The target is a DNA-binding protein from Paenibacillus.

Target sequence: MSQTSIPLPKTSRPAERAMNHVGITTLNQLTSVTEAELLRLHGMGPKAIRILKASLEEHGLTFANAKE

Starting nanobody, numbered sequentially along the chain: QVQLVESGGGLVQAGGSLRLSCAASGRTSRINSIGWFRQAPGKEREIVGAIRWSGGSTYYADSVRGRVTISRDYAQNTVYLQMNSLKPEDTAVYYCAASVVNNEEISEDEGYYLYWGQGTQVTVSS

This is the structural model for those sequences.
Amino acid sequence: MSQTSIPLPKTSRPAERAMNHVGITTLNQLTSVTEAELLRLHGMGPKAIRILKASLEEHGLTFANAKE
Amino acid sequence: QVQLVESGGGLVQAGGSLRLSCAASGRTSRINSIGWFRQAPGKEREIVGAIRWSGGSTYYADSVRGRVTISRDYAQNTVYLQMNSLKPEDTAVYYCAASVVNNEEISEDEGYYLYWGQGTQVTVSS
């Protein structure tokens, strides 16, 4: 078993609402979406994205590949 | 990233049947679920049903239970919505939509679906 639920880092209330709206409640789930997809959500801004990206990197994770 | 194209809409008599197709292309390995939604004039868009991309488990809304079947053609990355015993109240624009977030259960909330087709009109005459 290699996958444990990692909590989301603190960001902002609008960013939290945006993520909850699309069903993201854990850091692990962010690997399913691209940075661009997140940024399009209402309430998601560049500062929140930087925080999420840093948290992912701390755990050896990344957003989904935006290729293509 | 994921492109969806619906087809198969049209005019059909009440009591008849119609099969809609949703062809997926692009980064289809990212798809978690395909949902079918519909929006009748003056009404909110509502889920009809959904299918998990992997494993094929399905969900159907109560309003269509027993009359629809969702299936997938794995070779062609196409999902079908088979509708039987159609009624005038089934008249709507039908959309297929894809979720990509890794969730354990199918969601009926349209917010979970990030990619949408343009819709196909289904009209059921008396």
């Amino acid at each position: 078993m290699s996958q444990t639920s990692i909590p989301l880092p603190k960001t902002s209330r609008p960013a939290e609402r945006a993520m909850n709206h699309v069903g993201i409640t854990t850091l692990n789930q962010l690997t399913s979406v691209t940075e661009a997809e997140l940024l399009r959500l209402h309430g998601m801004g560049p500062k929140a994205i930087r925080i999420l990206k840093a948290s992912l990197e701390e755990h050896g994770l990344t957003f989904a590949n935006a290729k293509e | 990233q994921v492109q969806l194209v619906e087809s198969g809409g049209g005019l059909v008599q009440a009591g008849g049947s119609l099969r809609l197709s949703c062809a997926a292309s692009g980064r289809t390995s990212r798809i978690n679920s395909i949902g079918w939604f519909r929006q009748a004039p003056g009404k909110e868009r509502e889920i009809v049903g959904a299918i998990r991309w992997s494993g094929g488990s399905t969900y159907y809304a109560d309003s269509v239970r027993g009359r629809v079947t969702i299936s997938r053609d794995y070779a062609q990355n196409t999902v079908y919505l088979q509708m039987n015993s159609l009624k005038p109240e089934d008249t709507a624009v039908y959309y297929c939509a894809a979720s990509v977030v890794n969730n354990e259960e199918i969601s009926e909330d349209e917010g979970y679906y990030l990619y949408w087709g343009q819709g196909t009109q289904v009209t059921v005459s008396s």

All structures and binding effects described here are computed, and none is measured.

Would swapping the binder's arginine 30 to histidine and valine 100 to histidine be predicted to mature affinity?

Result: No, predicted affinity erodes sharply. In the starting nanobody, Arg30 in CDR1 forms a salt bridge with target Glu37 and a hydrogen bond to the backbone of target Ser32, while Val100 in CDR3 only grazes that area. The mutant cannot be placed on the target with confidence. Histidine is shorter than arginine and mostly uncharged, so it may be unable to keep the bridge.

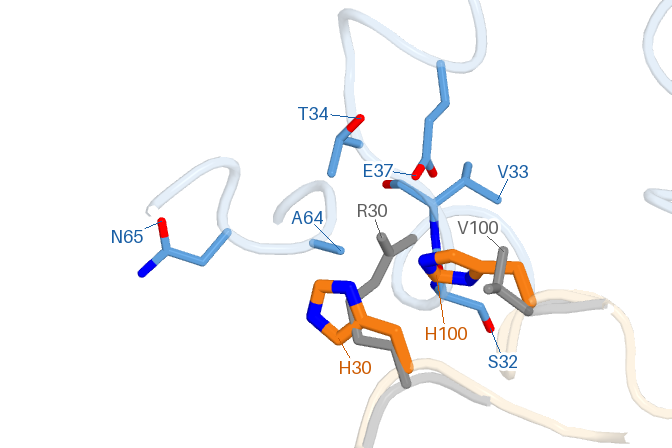
Arginine 30 and valine 100 to histidine, laid onto the parent's pose near target Ser32, Val33 and Glu37, with old side chains gray, new ones orange and target residues blue. Dashes in these pictures mark polar contacts in a single prediction; the description keeps to bonds found in a majority of the models.

How is predicted binding affected by asparagine 103 to threonine and tyrosine 112 to phenylalanine, both in CDR3?

Result: Positively, and this mutant becomes the parent sequence. Thr103 gives up the hydrogen bond that Asn103 makes to target Gln29. Phe112 rests on target Val22 and Gly23 as tyrosine does, and adds a backbone-to-backbone hydrogen bond with target His21. Dropping the hydroxyl may let the ring settle better on this nonpolar patch, though either swap could supply the gain.

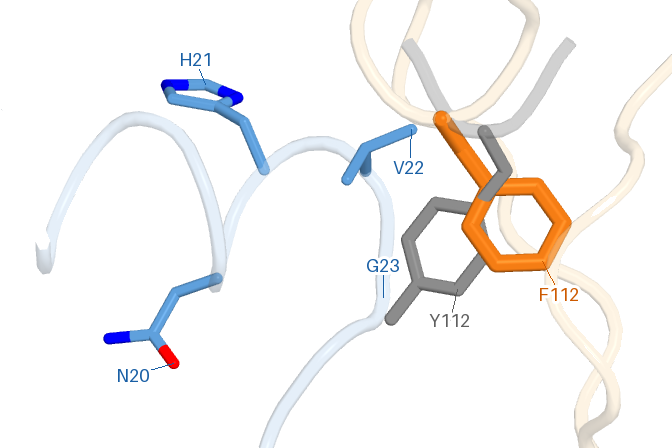
Tyrosine 112 to phenylalanine beside target His21, Val22 and Gly23.

Would a mutant with arginine 27 to leucine and phenylalanine 112 to tyrosine be expected to bind better or worse than the parent sequence?

Result: Worse. Arg27 in CDR1 hydrogen-bonds to the backbone of target Asn65 and lies against Glu68, whereas leucine has no polar tip and merely brushes target Ala66. Tyr112 loses the backbone bond to target His21. Elsewhere, binder Asp109 loses its own bond to His21 and binder Val101 leaves target Val22, suggesting that CDR3 sits less snugly.

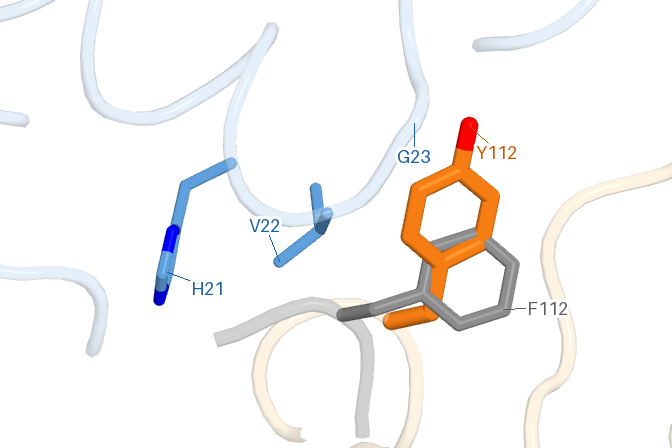
Phenylalanine 112 to tyrosine next to target His21, Val22 and Gly23.

Do asparagine 102 to aspartate and leucine 114 to arginine make modelled binding tighter or looser?

Result: Much looser, with no dependable binding position. In the parent's CDR3, Asn102 bonds through its backbone to target Gln29 and Ser32, and Leu114 leans on target Val22 and Glu37. Arginine might seem a natural partner for Glu37, but it would also bring charge against a nonpolar valine. The new charge at 102 could hurt as well.

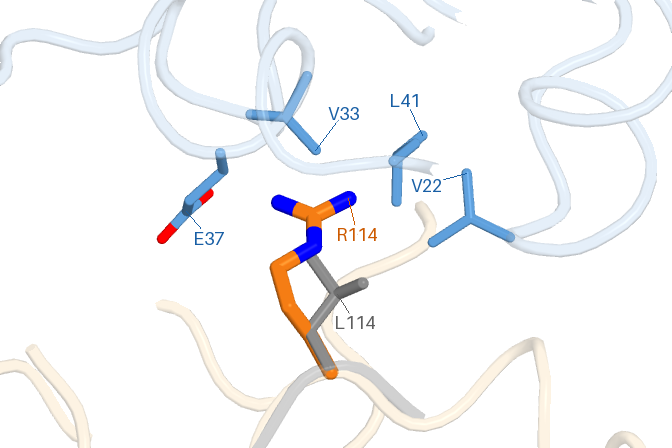
Leucine 114 to arginine, overlaid on the parent's pose by target Val22, Val33, Glu37 and Leu41.

Would glycine 111 to aspartate with phenylalanine 112 to tyrosine count as affinity-maturing in the model?

Result: No, computed affinity drops steeply. Like glycine, Asp111 scarcely reaches target His21 and Val22, so its charge finds no partner. Tyr112 lies against the target, but both its backbone bond and that of Asp109's pairing with target His21 are absent. Binder Val101 also slips off target Gln29, and binder Leu114 off Glu37. The recurring loss of the His21 bonds suggests that phenylalanine suits position 112 better.

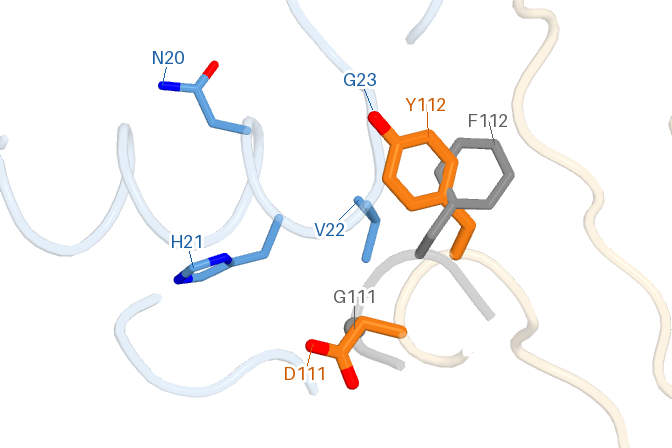
Glycine 111 to aspartate and phenylalanine 112 to tyrosine near target His21, Val22 and Gly23.

What happens to predicted binding with arginine 27 to histidine and leucine 114 to isoleucine?

Result: It suffers badly. The shorter His27 makes no lasting contact, giving up arginine's hold on target Asn65 and Glu68. Ile114 keeps target Glu37 but loses Val22. Isoleucine is as hydrophobic as leucine but branches closer to the backbone, which may limit its reach.

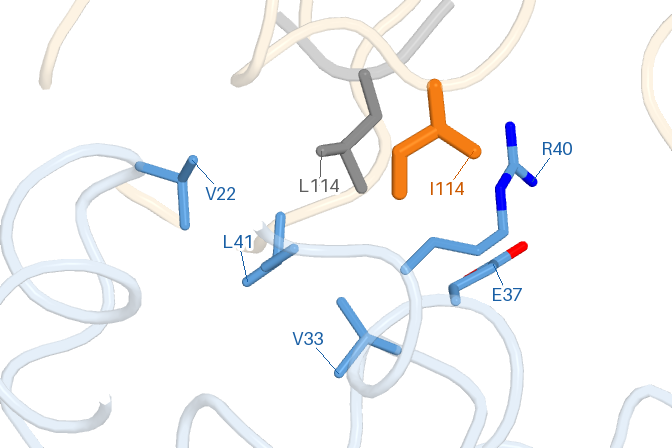
Leucine 114 to isoleucine among target Val22, Val33, Glu37 and Leu41.

With arginine 30 to leucine and aspartate 109 to tyrosine, is the binder predicted to do better or worse than the parent sequence?

Result: Far worse, and the model finds no convincing arrangement for the pair. Leucine cannot reproduce Arg30's salt bridge to target Glu37 or its side-chain bond to the Ser32 backbone. Tyrosine puts a bulky ring where Asp109 hydrogen-bonds to target His21. Polar links on separate loops are disturbed together, and either could explain the decline.

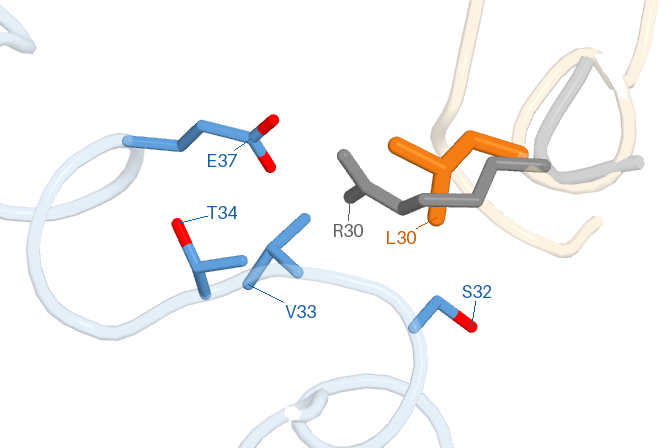
Arginine 30 to leucine, superimposed on the parent's pose near target Ser32 and Glu37.

Is the nanobody expected to hold on more tightly or more loosely after threonine 103 to asparagine and leucine 114 to isoleucine?

Result: More loosely. Thr103 hardly meets target Gln29, and the restored asparagine now hydrogen-bonds to the backbone of target Gly23. Ile114 again keeps target Glu37 and loses Val22. The new bond apparently does not make up for the poorer hydrophobic fit.

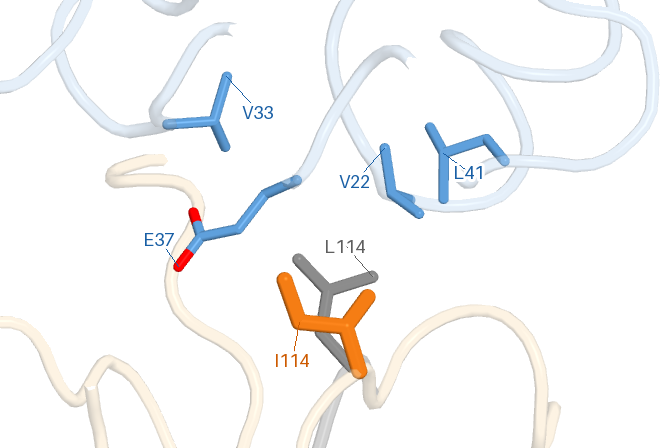
Leucine 114 to isoleucine facing target Val22, Val33, Glu37 and Leu41.

Are aspartate 109 to serine and leucine 114 to histidine predicted to mature affinity?

Result: No, they erode it heavily, leaving the mutant's position on the target uncertain. Serine is shorter than aspartate and uncharged, so it may miss target His21. Histidine brings a polar ring to the spot where leucine meets target Val22 and Glu37.

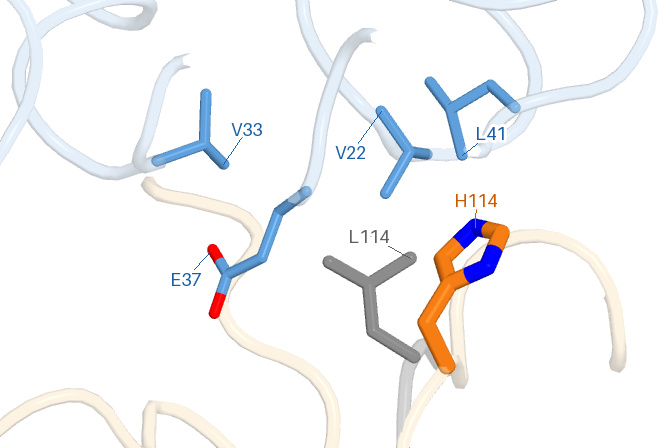
Leucine 114 to histidine, set onto the parent's pose beside target Val22, Val33, Glu37 and Leu41.

How does computed binding respond to valine 101 to leucine and glycine 111 to asparagine?

Result: Very negatively. Val101 in CDR3 nestles against target Val22, Ile24 and Gln29, but the longer leucine keeps only Val22. Asn111 makes only glancing contacts, and binder Phe112 leaves target Gly23. Gains elsewhere, including a salt bridge from binder Arg27 to target Glu68 and a backbone bond from binder Val100 to target Ser32, do not compensate. The site at 101 seems sized for valine.

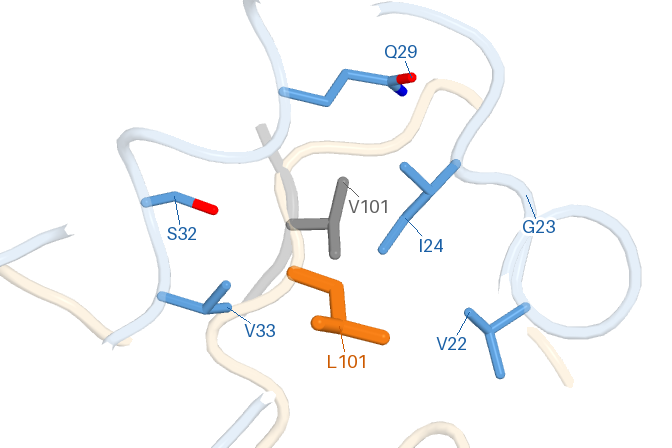
Valine 101 to leucine near target Val22, Ile24 and Gln29.

Would threonine 103 to glutamate with leucine 114 to isoleucine be modelled as binding better or worse than the parent sequence?

Result: Much worse, with no reliable placement. Glutamate adds length and negative charge where threonine just skims target Gln29, and isoleucine again alters the shape that meets target Val22 and Glu37. Without a trustworthy structure, the cause stays open.

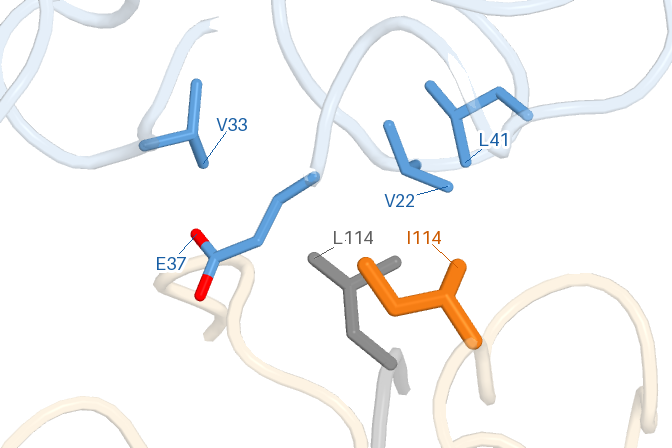
Leucine 114 to isoleucine with target Val22, Val33, Glu37 and Leu41.

Do isoleucine 106 to phenylalanine and glycine 111 to leucine tighten or loosen predicted binding?

Result: They tighten it, and this mutant becomes the parent sequence. Neither residue at CDR3 position 106 touches the target consistently. Leu111, however, lies against target His21, which glycine only grazes. A nonpolar side chain covering that ring is a plausible source of the gain, though an indirect effect of Phe106 cannot be excluded.

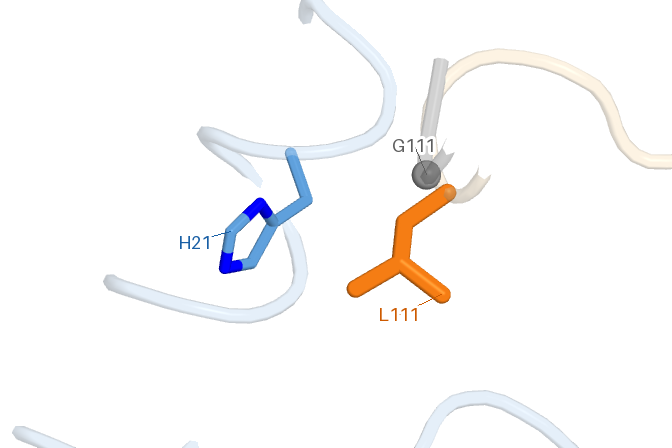
Glycine 111 to leucine alongside target His21.

Would leucine 114 to phenylalanine and tyrosine 115 to isoleucine be expected to mature affinity?

Result: No, predicted affinity falls a long way. Leu114 now rests only on target Glu37, while phenylalanine also spreads over Val22, Val33 and Leu41 and bonds through its backbone to Arg40. But Ile115 loses tyrosine's hydrogen bond and close fit to target Glu37. Binder Val100 and Arg30 gain contacts, yet binder Asn102 and Phe112 lose their backbone bonds to target Ser32 and His21. The larger ring may be nudging the loop out of position.

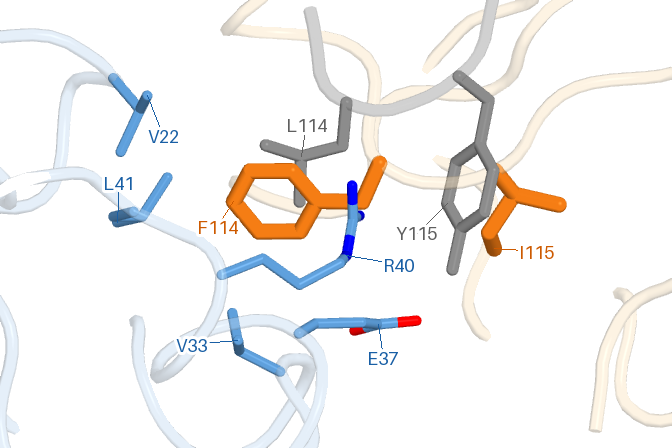
Leucine 114 to phenylalanine and tyrosine 115 to isoleucine by target Val22, Val33, Glu37, Arg40 and Leu41.

How is modelled binding affected by asparagine 102 to methionine and leucine 111 to threonine?

Result: Negatively. Met102 keeps the backbone bonds to target Gln29 and Ser32, which need no particular side chain, and adds contact with Ser32. The smaller, more polar Thr111 loses leucine's close fit against target His21, making it the likelier cause.

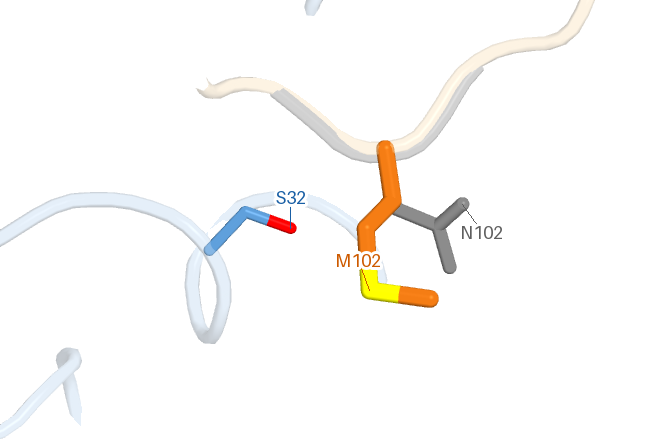
Asparagine 102 to methionine next to target Ser32.

Is a mutant carrying the binder's serine 33 to threonine and leucine 114 to isoleucine predicted to bind better or worse than the parent sequence?

Result: Far worse, and its docking is uncertain. Ser33 in CDR1 has no stable contact with the target, and Leu114 sits against target Glu37. Both swaps are chemically mild, and the contacts do not explain so large a drop.

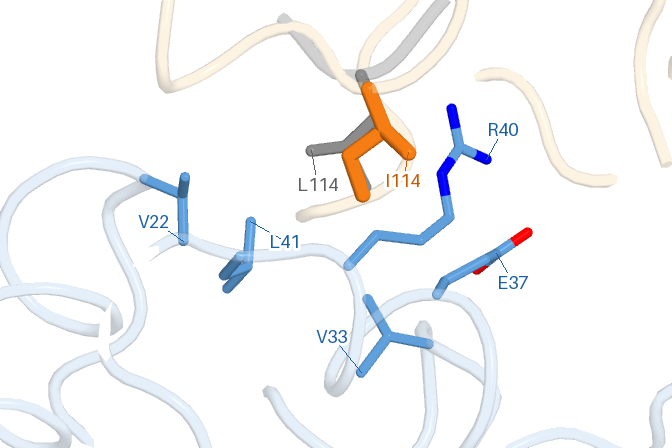
Leucine 114 to isoleucine near target Val22, Val33, Glu37, Arg40 and Leu41.

Should we expect tighter or looser binding from leucine 111 to arginine and leucine 114 to phenylalanine?

Result: Looser, by prediction. Arg111 lies against target His21 and hydrogen-bonds to it, and Phe114 again covers target Val22, Val33, Glu37 and Leu41. Yet binder Asp109 and Phe112 both lose their bonds to His21, so the new contacts seem to come at the expense of the existing network.

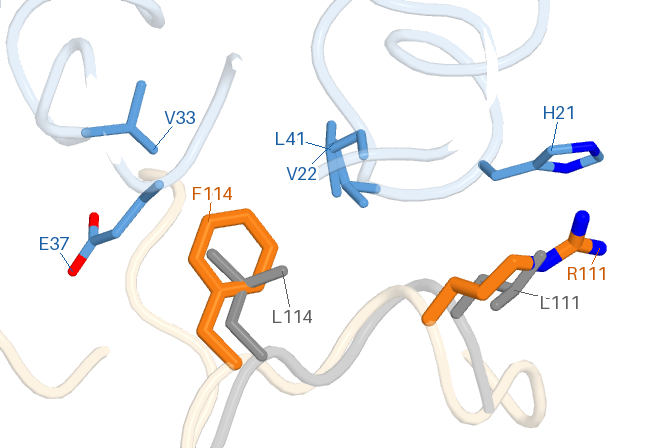
Leucine 111 to arginine and leucine 114 to phenylalanine with target His21, Val22, Val33, Glu37 and Leu41.

The best design overall carries asparagine 103 to threonine, isoleucine 106 to phenylalanine, glycine 111 to leucine and tyrosine 112 to phenylalanine. It is predicted to bind far better than the starting nanobody, with moderate confidence in the interface.

Final sequence: QVQLVESGGGLVQAGGSLRLSCAASGRTSRINSIGWFRQAPGKEREIVGAIRWSGGSTYYADSVRGRVTISRDYAQNTVYLQMNSLKPEDTAVYYCAASVVNTEEFSEDELFYLYWGQGTQVTVSS

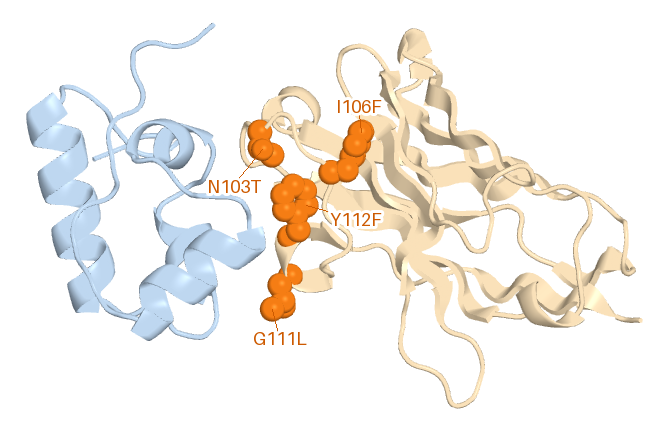
The whole final complex, with the target pale blue, the binder pale orange and side chains that differ from the start as orange spheres.

For this target, the predictions favor a binder that grips both the His21 to Ile24 stretch and the region around Ser32 and Glu37. At target His21, they favor binder Asp109 for a hydrogen bond, Leu111 for nonpolar cover, and Phe112 for its backbone bond and its fit on neighboring Val22 and Gly23. A compact Val101 suits target Val22, Ile24 and Gln29, while the backbone at binder position 102 engages target Gln29 and Ser32. At target Glu37, they favor binder Arg30 for its positive charge, Tyr115 for its ring and hydrogen bond, and leucine at 114.

Swaps are only ever tested in pairs, so each preference is an inference. Still, the predictions argue against replacing binder Arg27 or Arg30, enlarging Val101, putting polar residues at 111, returning to tyrosine at 112, or trading Leu114 for isoleucine, phenylalanine, histidine or arginine. Above all, they disfavor added contacts that cost the hydrogen bonds to target His21.